The target is an NTF2-related export protein from Blastocladiales, possibly a single domain of it, and the starting design is a 120-residue nanobody. All structures are computed rather than measured, and each effect comes from comparing modelled interfaces. Numbering runs sequentially along each chain, not by an antibody scheme.

Target sequence: MPKEAIRTVIDLAAGAADSFVTSYFKFMDEQRASLRSLYKETSNISWNGTAYAGPAYREFYLSLPATKHVIDAYDAHPVLASATPDGNCCFQIIVHGTVKFANEKHARRFTSTFLLAPTPEQANLHYIANECLRFV

Starting design: QVQLQESGGGLVQAGGSLRLSCAASGSISKFYLMGWYRQAPGKQRELVAHSYSGGATIYADSVKGRFTISRDNAKNTVYLQMNSLKPEDTAVYYCNAQSKILPPDSEQYWGQGTQVTVSS

In silico complex, binder last:
């Protein structure tokens, strides 16, 4: 790929990650029920080794104690094979940080990966197609 | 809550230039994307250009190299510089903004449109 095209896709993913991270963890900590629309029937999640489909994961995360996330770093990359003529694509996002559960004394360190895919209804909006969380 | 108003449309001869403006009633610096779409009579609305918060710009193939999207955050305004205009560019041009990438707190804003007519 030409250098300018590579730079464009890197910048595209950076904007997506900034928008995603600022919203996702705020909702998880403060308005967790609002995340319902991000997980579809086809979404697949691994939560520290336990597999969930989207509907089951919605029930699972609502059952968790209240959380407070502190995000240390994140990176993103576009999935070029998924690009549409409108410039939308899937994004791979990796996030590192800590999460404090209300019923625990100490925060846990975590790494999460997300695959964001355009929604069928509004291609500029994305949903979580895949997610993998690991406590480390 | 944010209103978008396009201006700068008009009649122009083929080969000419126009600059469209989209003034927003609030801050544009935090939007995930802003862009321009167009719709010709009897056709579906199509993407012209997107400007993403990370700095990326994406253009439809039909306008690449001729059109340039830009932002002025101080004026809360998005521009579309249209050069080398062709009769095929004749359409109503709409400004669009999307605040977030995720559905729960993403809001979509559309302007009312501005007519661009390119005569041969």
């Amino acid at each position: 790929m030409p250098k300018e095209a590579i730079r464009t896709v890197i910048d595209l993913a950076a904007g997506a990650a900034d928008s995603f991270v600022t919203s996702y963890f705020k909702f998880m900590d403060e308005q967790r029920a609002s995340l319902r629309s991000l997980y579809k029937e086809t979404s697949n999640i691994s939560w520290n080794g336990t597999a969930y489909a989207g509907p089951a994961y919605r029930e699972f995360y609502l059952s968790l104690p209240a959380t407070k996330h502190v995000i240390d770093a994140y990176d993103a990359h576009p999935v070029l094979a998924s690009a549409t003529p409108d410039g939308n694509c899937c994004f791979q996002i990796i996030v590192h940080g800590t999460v404090k559960f209300a019923n625990e004394k100490h925060a846990r360190r975590f790494t999460s990966t997300f695959l964001l895919a355009p929604t069928p209804e509004q291609a500029n909006l994305h949903y979580i197609a895949n997610e993998c969380l690991r406590f480390v | 809550q944010v209103q978008l108003q396009e201006s700068g449309g008009g009649l122009v001869q083929a080969g000419g230039s126009l600059r469209l403006s989209c003034a927003a009633s609030g801050s544009i610096s935090k939007f995930y994307l802003m862009g321009w779409y167009r719709q010709a009579p009897g056709k579906q609305r199509e993407l012209v250009a997107h400007s993403y918060s990370g700095g990326a710009t994406i253009y439809a193939d039909s306008v690449k190299g001729r059109f340039t999207i830009s932002r002025d955050n101080a004026k809360n305004t998005v521009y579309l510089q249209m050069n080398s205009l062709k009769p095929e560019d004749t359409a109503v041009y709409y400004c669009n903004a999307q605040s977030k990438i995720l559905p729960p707190d993403s809001e979509q804003y559309w302007g009312q449109g501005t007519q661009v007519t390119v005569s041969s």

The nanobody sits against a target helix. In CDR1, Y32 lies over target G15, A16 and S19, while L33 touches target N124. In CDR2, Y52 and A56 meet target L12, and A56 also reaches D11. CDR3 runs between the helix and a strand: I101 forms backbone hydrogen bonds with target S19 and H126, L102 rests against target F20, Y24 and L38, and P104 and D105 cover target F27. Binder Q98 hydrogen-bonds to the backbone of target N124, and binder D105 to target S23.

Each candidate is compared with the baseline, the best design so far. Edits always refer to the binder.

## Y32L and L102P

What happens with Y32L in CDR1 and L102P in CDR3? Predicted affinity decreases sharply. The model cannot place this candidate reliably, so no new contacts can be read. Leucine removes the ring over target G15, A16 and S19, while proline shortens the reach toward target F20 and restricts the backbone. Either edit could be responsible.

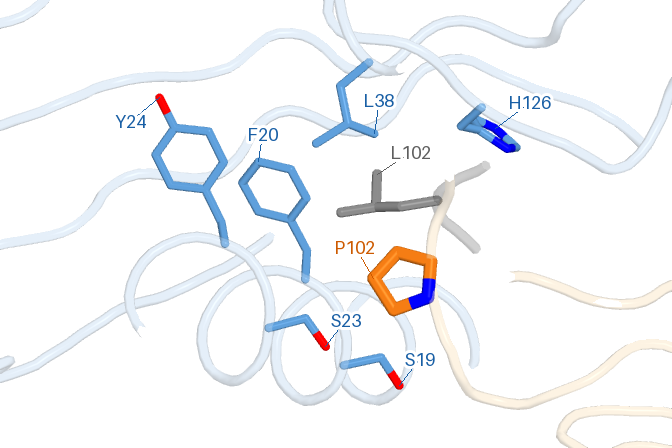
L102P near target F20, Y24 and L38, with the old side chain in gray, the new one in orange and target residues in blue. Each close-up shows one of several predicted models, with close polar atoms joined by dashes; a bond that most other predictions lack is treated as absent in the text.

## Y32V

How does Y32V fare alone? The predicted effect is strongly negative, with no dependable pose. Target G15 and A16 have little side-chain bulk, leaving a flat patch that a tyrosine ring can cover. Short, branched valine probably cannot span it.

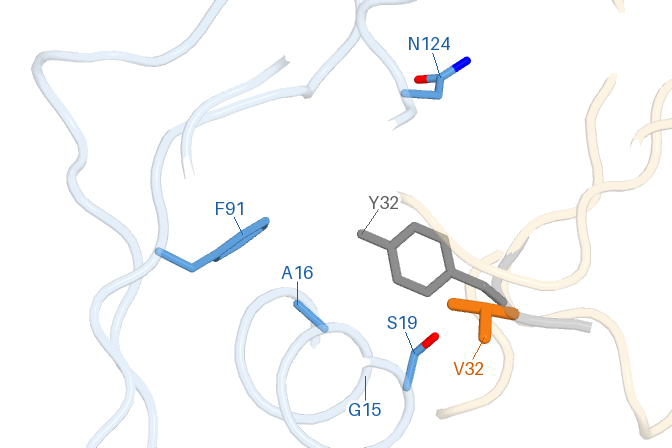
Y32V laid onto the earlier pose, beside target G15, A16 and S19.

## L102F and P104V

What do L102F and P104V do in CDR3? The pair is expected to enhance affinity. F102 keeps target F20 and L38, gives up Y24, and adds S23, H126, Y127 and I128. V104 keeps target F27 and trades L38 for S37. Elsewhere, binder P103 gains target T119, and binder Q98 loses its contact and hydrogen bond with target N124.

The phenyl ring plausibly fills the largely hydrophobic space between helix and strand better than leucine, although the two edits cannot be credited separately. Both enter the baseline.

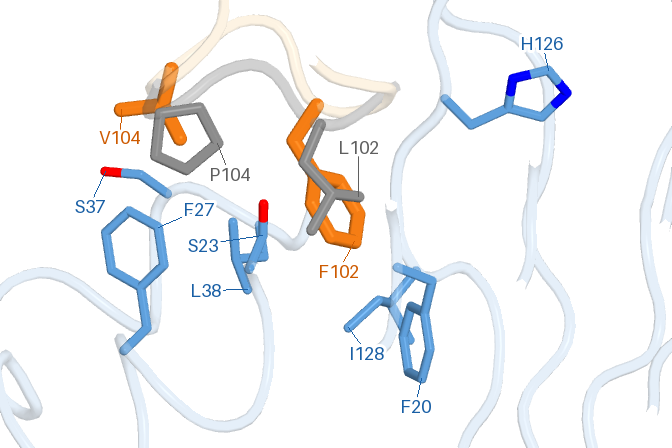
L102F and P104V among target F20, F27, S37, L38, H126 and I128.

## Y32S and P103L

What follows from combining Y32S with P103L? A large decrease in affinity is predicted, and the pose becomes uncertain. Serine strips the ring from the helix patch, which may be enough given the Y32V result. Replacing the proline beside target T119 and L125 could also loosen CDR3.

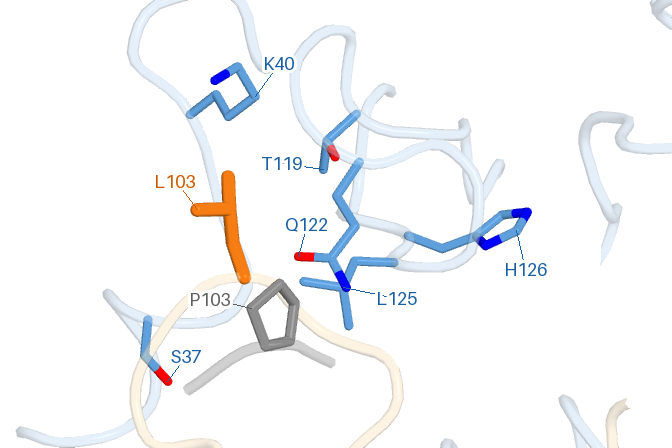
P103L near target S37, T119 and L125.

## A56N

How does CDR2 respond to A56N? Predicted affinity falls steeply. Alanine fits against target D11 and L12, whereas asparagine holds no consistent contact, and binder I101 loses target F91. The site seems to suit a small methyl group better than a larger, polar amide.

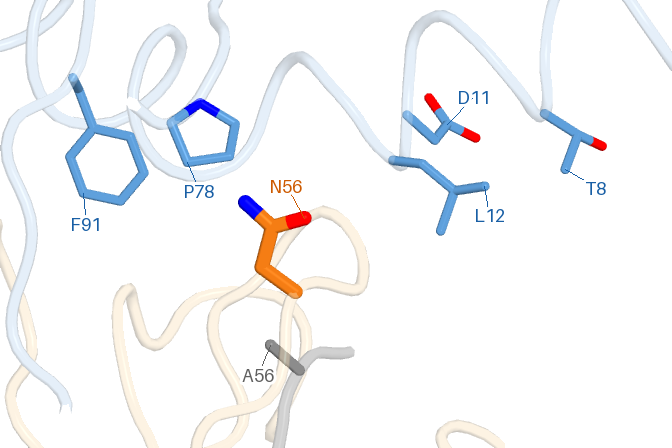
A56N beside target T8, D11 and L12.

## L33E

What does L33E do in CDR1? Predicted affinity is essentially unchanged. Glutamate keeps leucine's contact with target N124 and adds a hydrogen bond. However, binder K100 now lies near the like charge of target K26, and binder I58 loses target G87. These shifts may cancel out, and the baseline keeps L33.

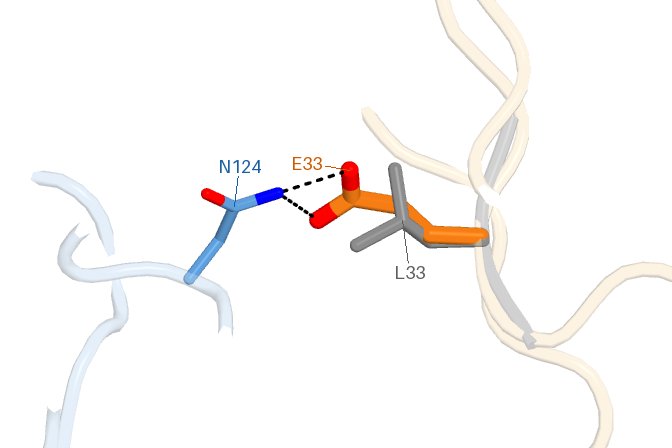
L33E next to target N124.

## G54D and I101E

What comes of G54D in CDR2 with I101E in CDR3? The edits are expected to reduce affinity greatly, and no reliable pose emerges. G54 only grazes target D11 and G15, so aspartate there could meet repulsion from D11. Glutamate puts a charge where isoleucine nestles against target A16, S19, F91 and H126. Their separate costs are unknown.

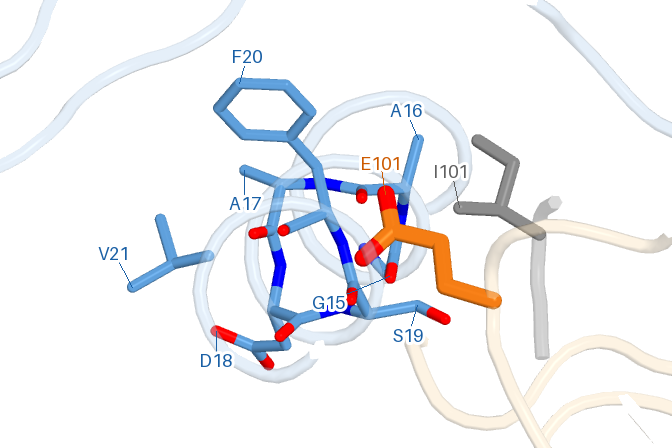
I101E laid onto the earlier pose, near target A16, S19 and F20.

## I101N

What about the uncharged edit I101N? Its predicted effect is strongly negative. Asparagine hydrogen-bonds to target S19 and the backbone of A16, and keeps the backbone bond with H126. Yet isoleucine's packing disappears, the pose shifts, and binder F102 loses target H126, Y127 and I128. Hydrogen bonds apparently cannot replace the nonpolar bulk that seats this loop.

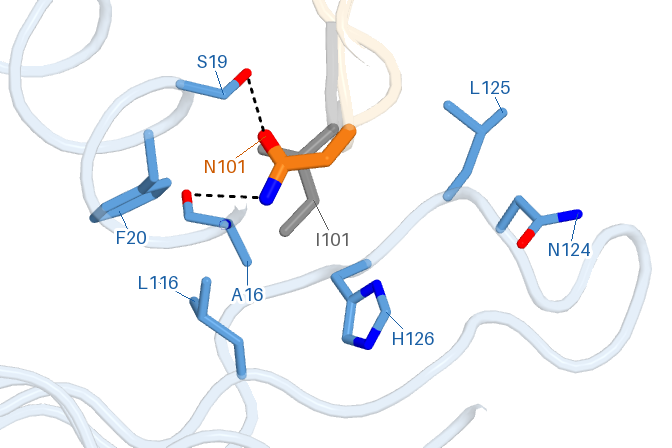
I101N among target A16, S19, F20 and H126.

## Y52S and F102W

How does a candidate carrying Y52S and F102W compare? Predicted affinity decreases substantially, and its placement is unresolved. Serine removes the CDR2 ring that meets target L12, while tryptophan may be too large for the space between target F20 and H126. Neither explanation is tested alone.

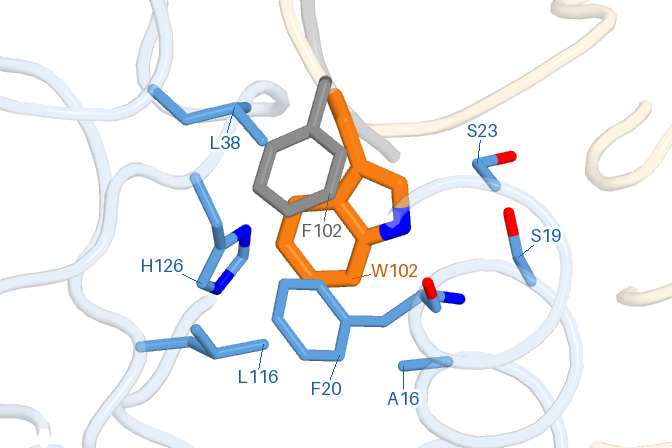
F102W near target F20, S23, L38 and H126.

## K100Q

What is the effect of K100Q in CDR3? The prediction is about neutral. Lysine and glutamine both only skim target S19, S23 and L125, so the side chain probably contributes little. Binder Y32 gains target L125, while binder I101 and V104 lose target F91 and F27, respectively. K100 stays in the baseline.

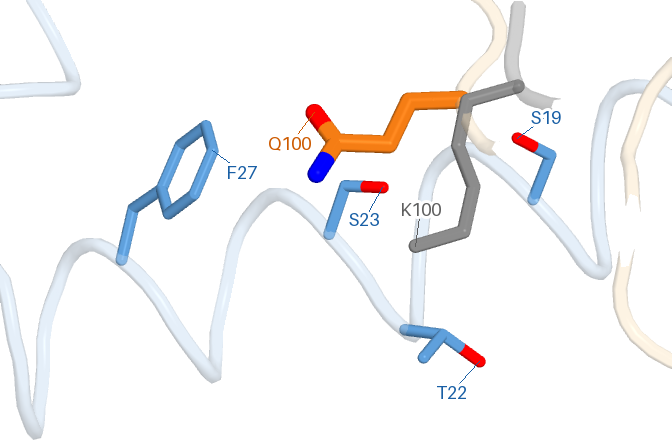
K100Q near target S19, T22, S23 and F27.

## S53L

What does S53L bring to CDR2? Predicted affinity increases. Serine scarcely reaches target G15, whereas leucine lies against both G15 and D18. Binder Y52 also gains packing and a hydrogen bond with target N124, and binder Q98 recovers its bond to that residue's backbone. Leucine seems to cover more of the helix and help settle the neighbouring loops. S53L joins L102F and P104V in the baseline.

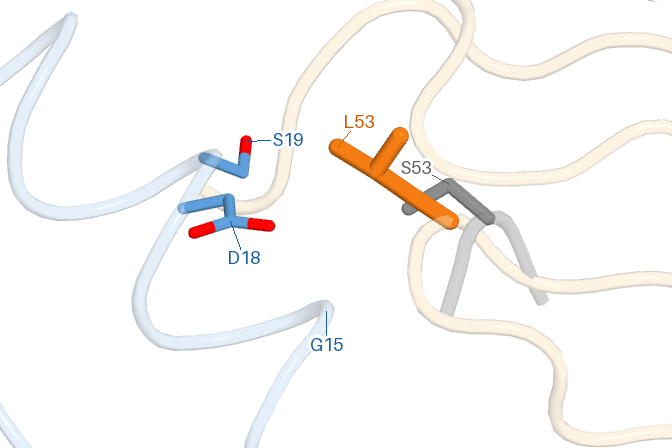
S53L beside target G15, D18 and S19.

## F102S

How does F102S affect the design? This edit is expected to reduce affinity severely, leaving no trustworthy pose. A small, polar serine probably leaves a gap where the ring joins target F20 and L38 to H126, Y127 and I128. As a lone edit, it gives direct evidence for the value of F102.

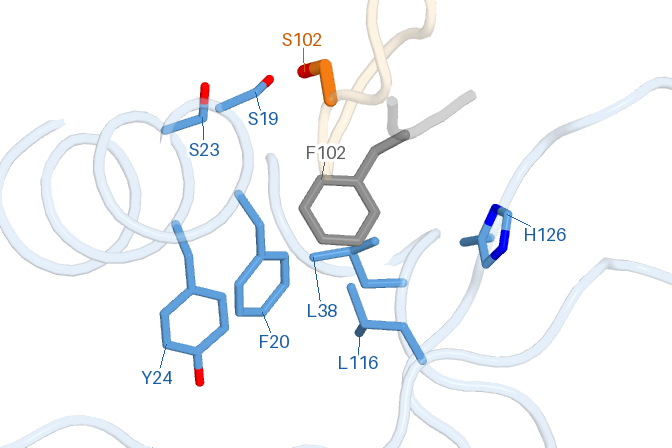
F102S near target F20, S23, L38 and H126.

## Y32S and T57S

What happens when Y32S accompanies T57S in CDR2? The predicted effect is again strongly negative, and the model settles on no clear pose. T57 only brushes target T8, and serine is a conservative replacement. Losing the ring over target G15, A16 and S19 is the likelier cause, consistent with Y32V.

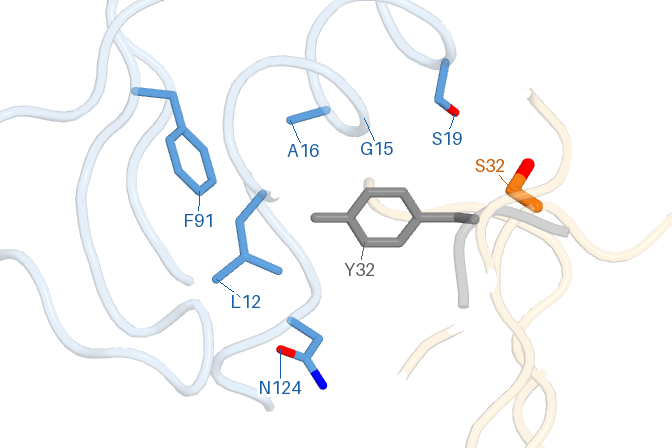
Y32S beside target G15, A16 and S19.

## V104S

What does V104S do in CDR3? Predicted affinity drops markedly, and the pose is no longer well defined. Valine touches target F27 and S37, and the original proline also lies against F27. Both offer that aromatic ring a nonpolar surface, which serine presumably cannot match.

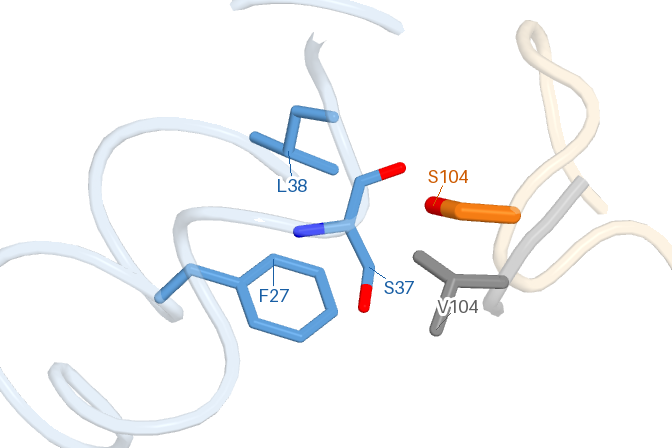
V104S laid onto the earlier pose, near target F27, S37 and L38.

## A56R

How does A56R fare in CDR2? A large decrease in affinity is predicted. Although arginine could in principle pair with target D11, it loses that contact and lies along target T8 and L12. Binder L53 also loses target D18. As with asparagine, the added bulk may keep CDR2 from sitting close to the helix.

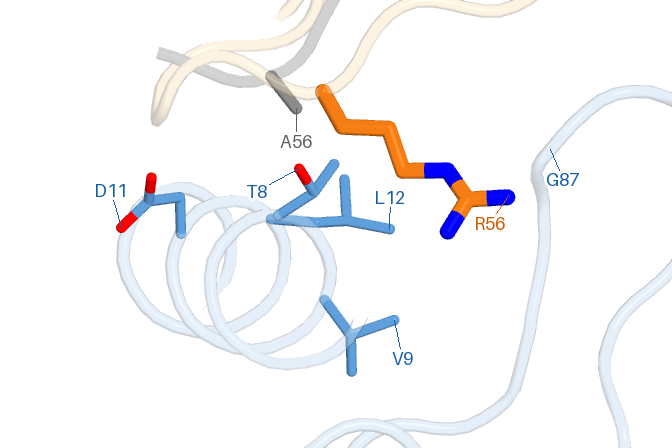
A56R among target T8, D11 and L12.

## Y52G and P103F

What results from Y52G together with P103F? The pair is expected to reduce affinity considerably, and the candidate cannot be placed with confidence. Glycine removes the side chain that touches target L12 and hydrogen-bonds to N124. Phenylalanine replaces the compact proline beside target L125 and may reshape CDR3. The loss cannot be assigned to just one.

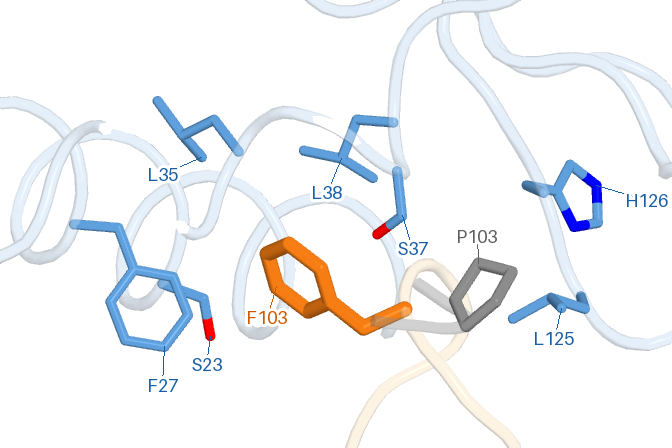
P103F near target S37, L38, L125 and H126.

## A56W and P103W

What do A56W and P103W do together? Predicted affinity decreases greatly. W56 touches target T8, V9 and L12 but loses D11. W103 spreads across target K40, T119, L125 and Y127 and hydrogen-bonds to the backbones of S37 and H126. Meanwhile, binder F102 loses target H126 and Y127, and binder V104 loses target F27. The new contacts seem to displace more useful ones, though either edit could account for the decline.

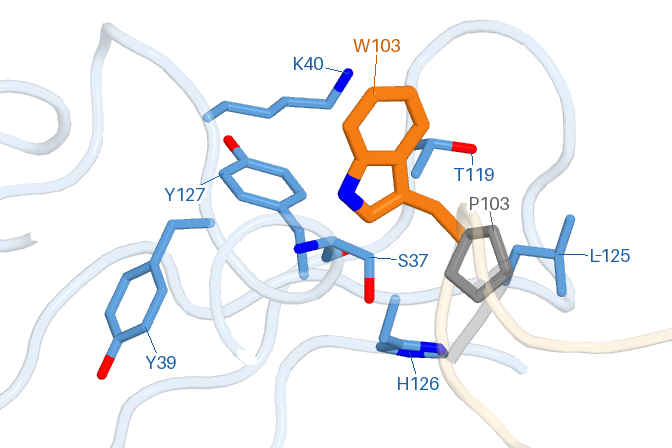
P103W among target S37, K40, T119, L125, H126 and Y127.

## The resulting design

The best design overall carries S53L, L102F and P104V. Its predicted affinity is much higher than that of the starting design, and the modelled interface is moderately confident.

Final design: QVQLQESGGGLVQAGGSLRLSCAASGSISKFYLMGWYRQAPGKQRELVAHSYLGGATIYADSVKGRFTISRDNAKNTVYLQMNSLKPEDTAVYYCNAQSKIFPVDSEQYWGQGTQVTVSS

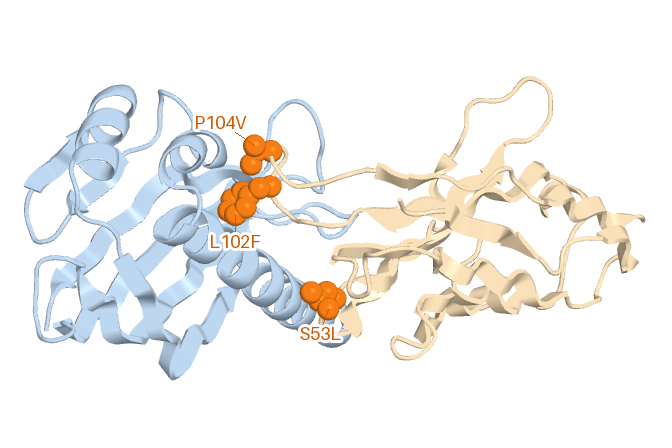
The final complex, with the target in pale blue, the binder in pale orange and side chains that differ from the start as orange spheres.

## What this target wants

The predictions favor close, largely nonpolar packing in CDR3. Binder position 101 suits isoleucine beside target A16 and S19, with its backbone bonded to S19 and H126. Position 102 suits phenylalanine between target F20, L38 and the H126–I128 strand, and position 104 a compact nonpolar residue against target F27. A polar replacement at any of the three brings a large predicted loss.

Along the helix, the predictions favor tyrosine at binder position 32 over target G15 and A16, leucine at 53 against target G15 and D18, and a small alanine at 56 beside target D11 and L12. Binder Y52 and P103 are worth keeping, although they are only ever changed alongside other edits. Binder positions 33 and 100 tolerate the one replacement tried at each.

The edits to avoid are those that shrink Y32, enlarge A56, or trade the hydrophobic core of CDR3 for polar groups. Extra contacts and hydrogen bonds are not enough for a predicted gain when they disturb the packing around them.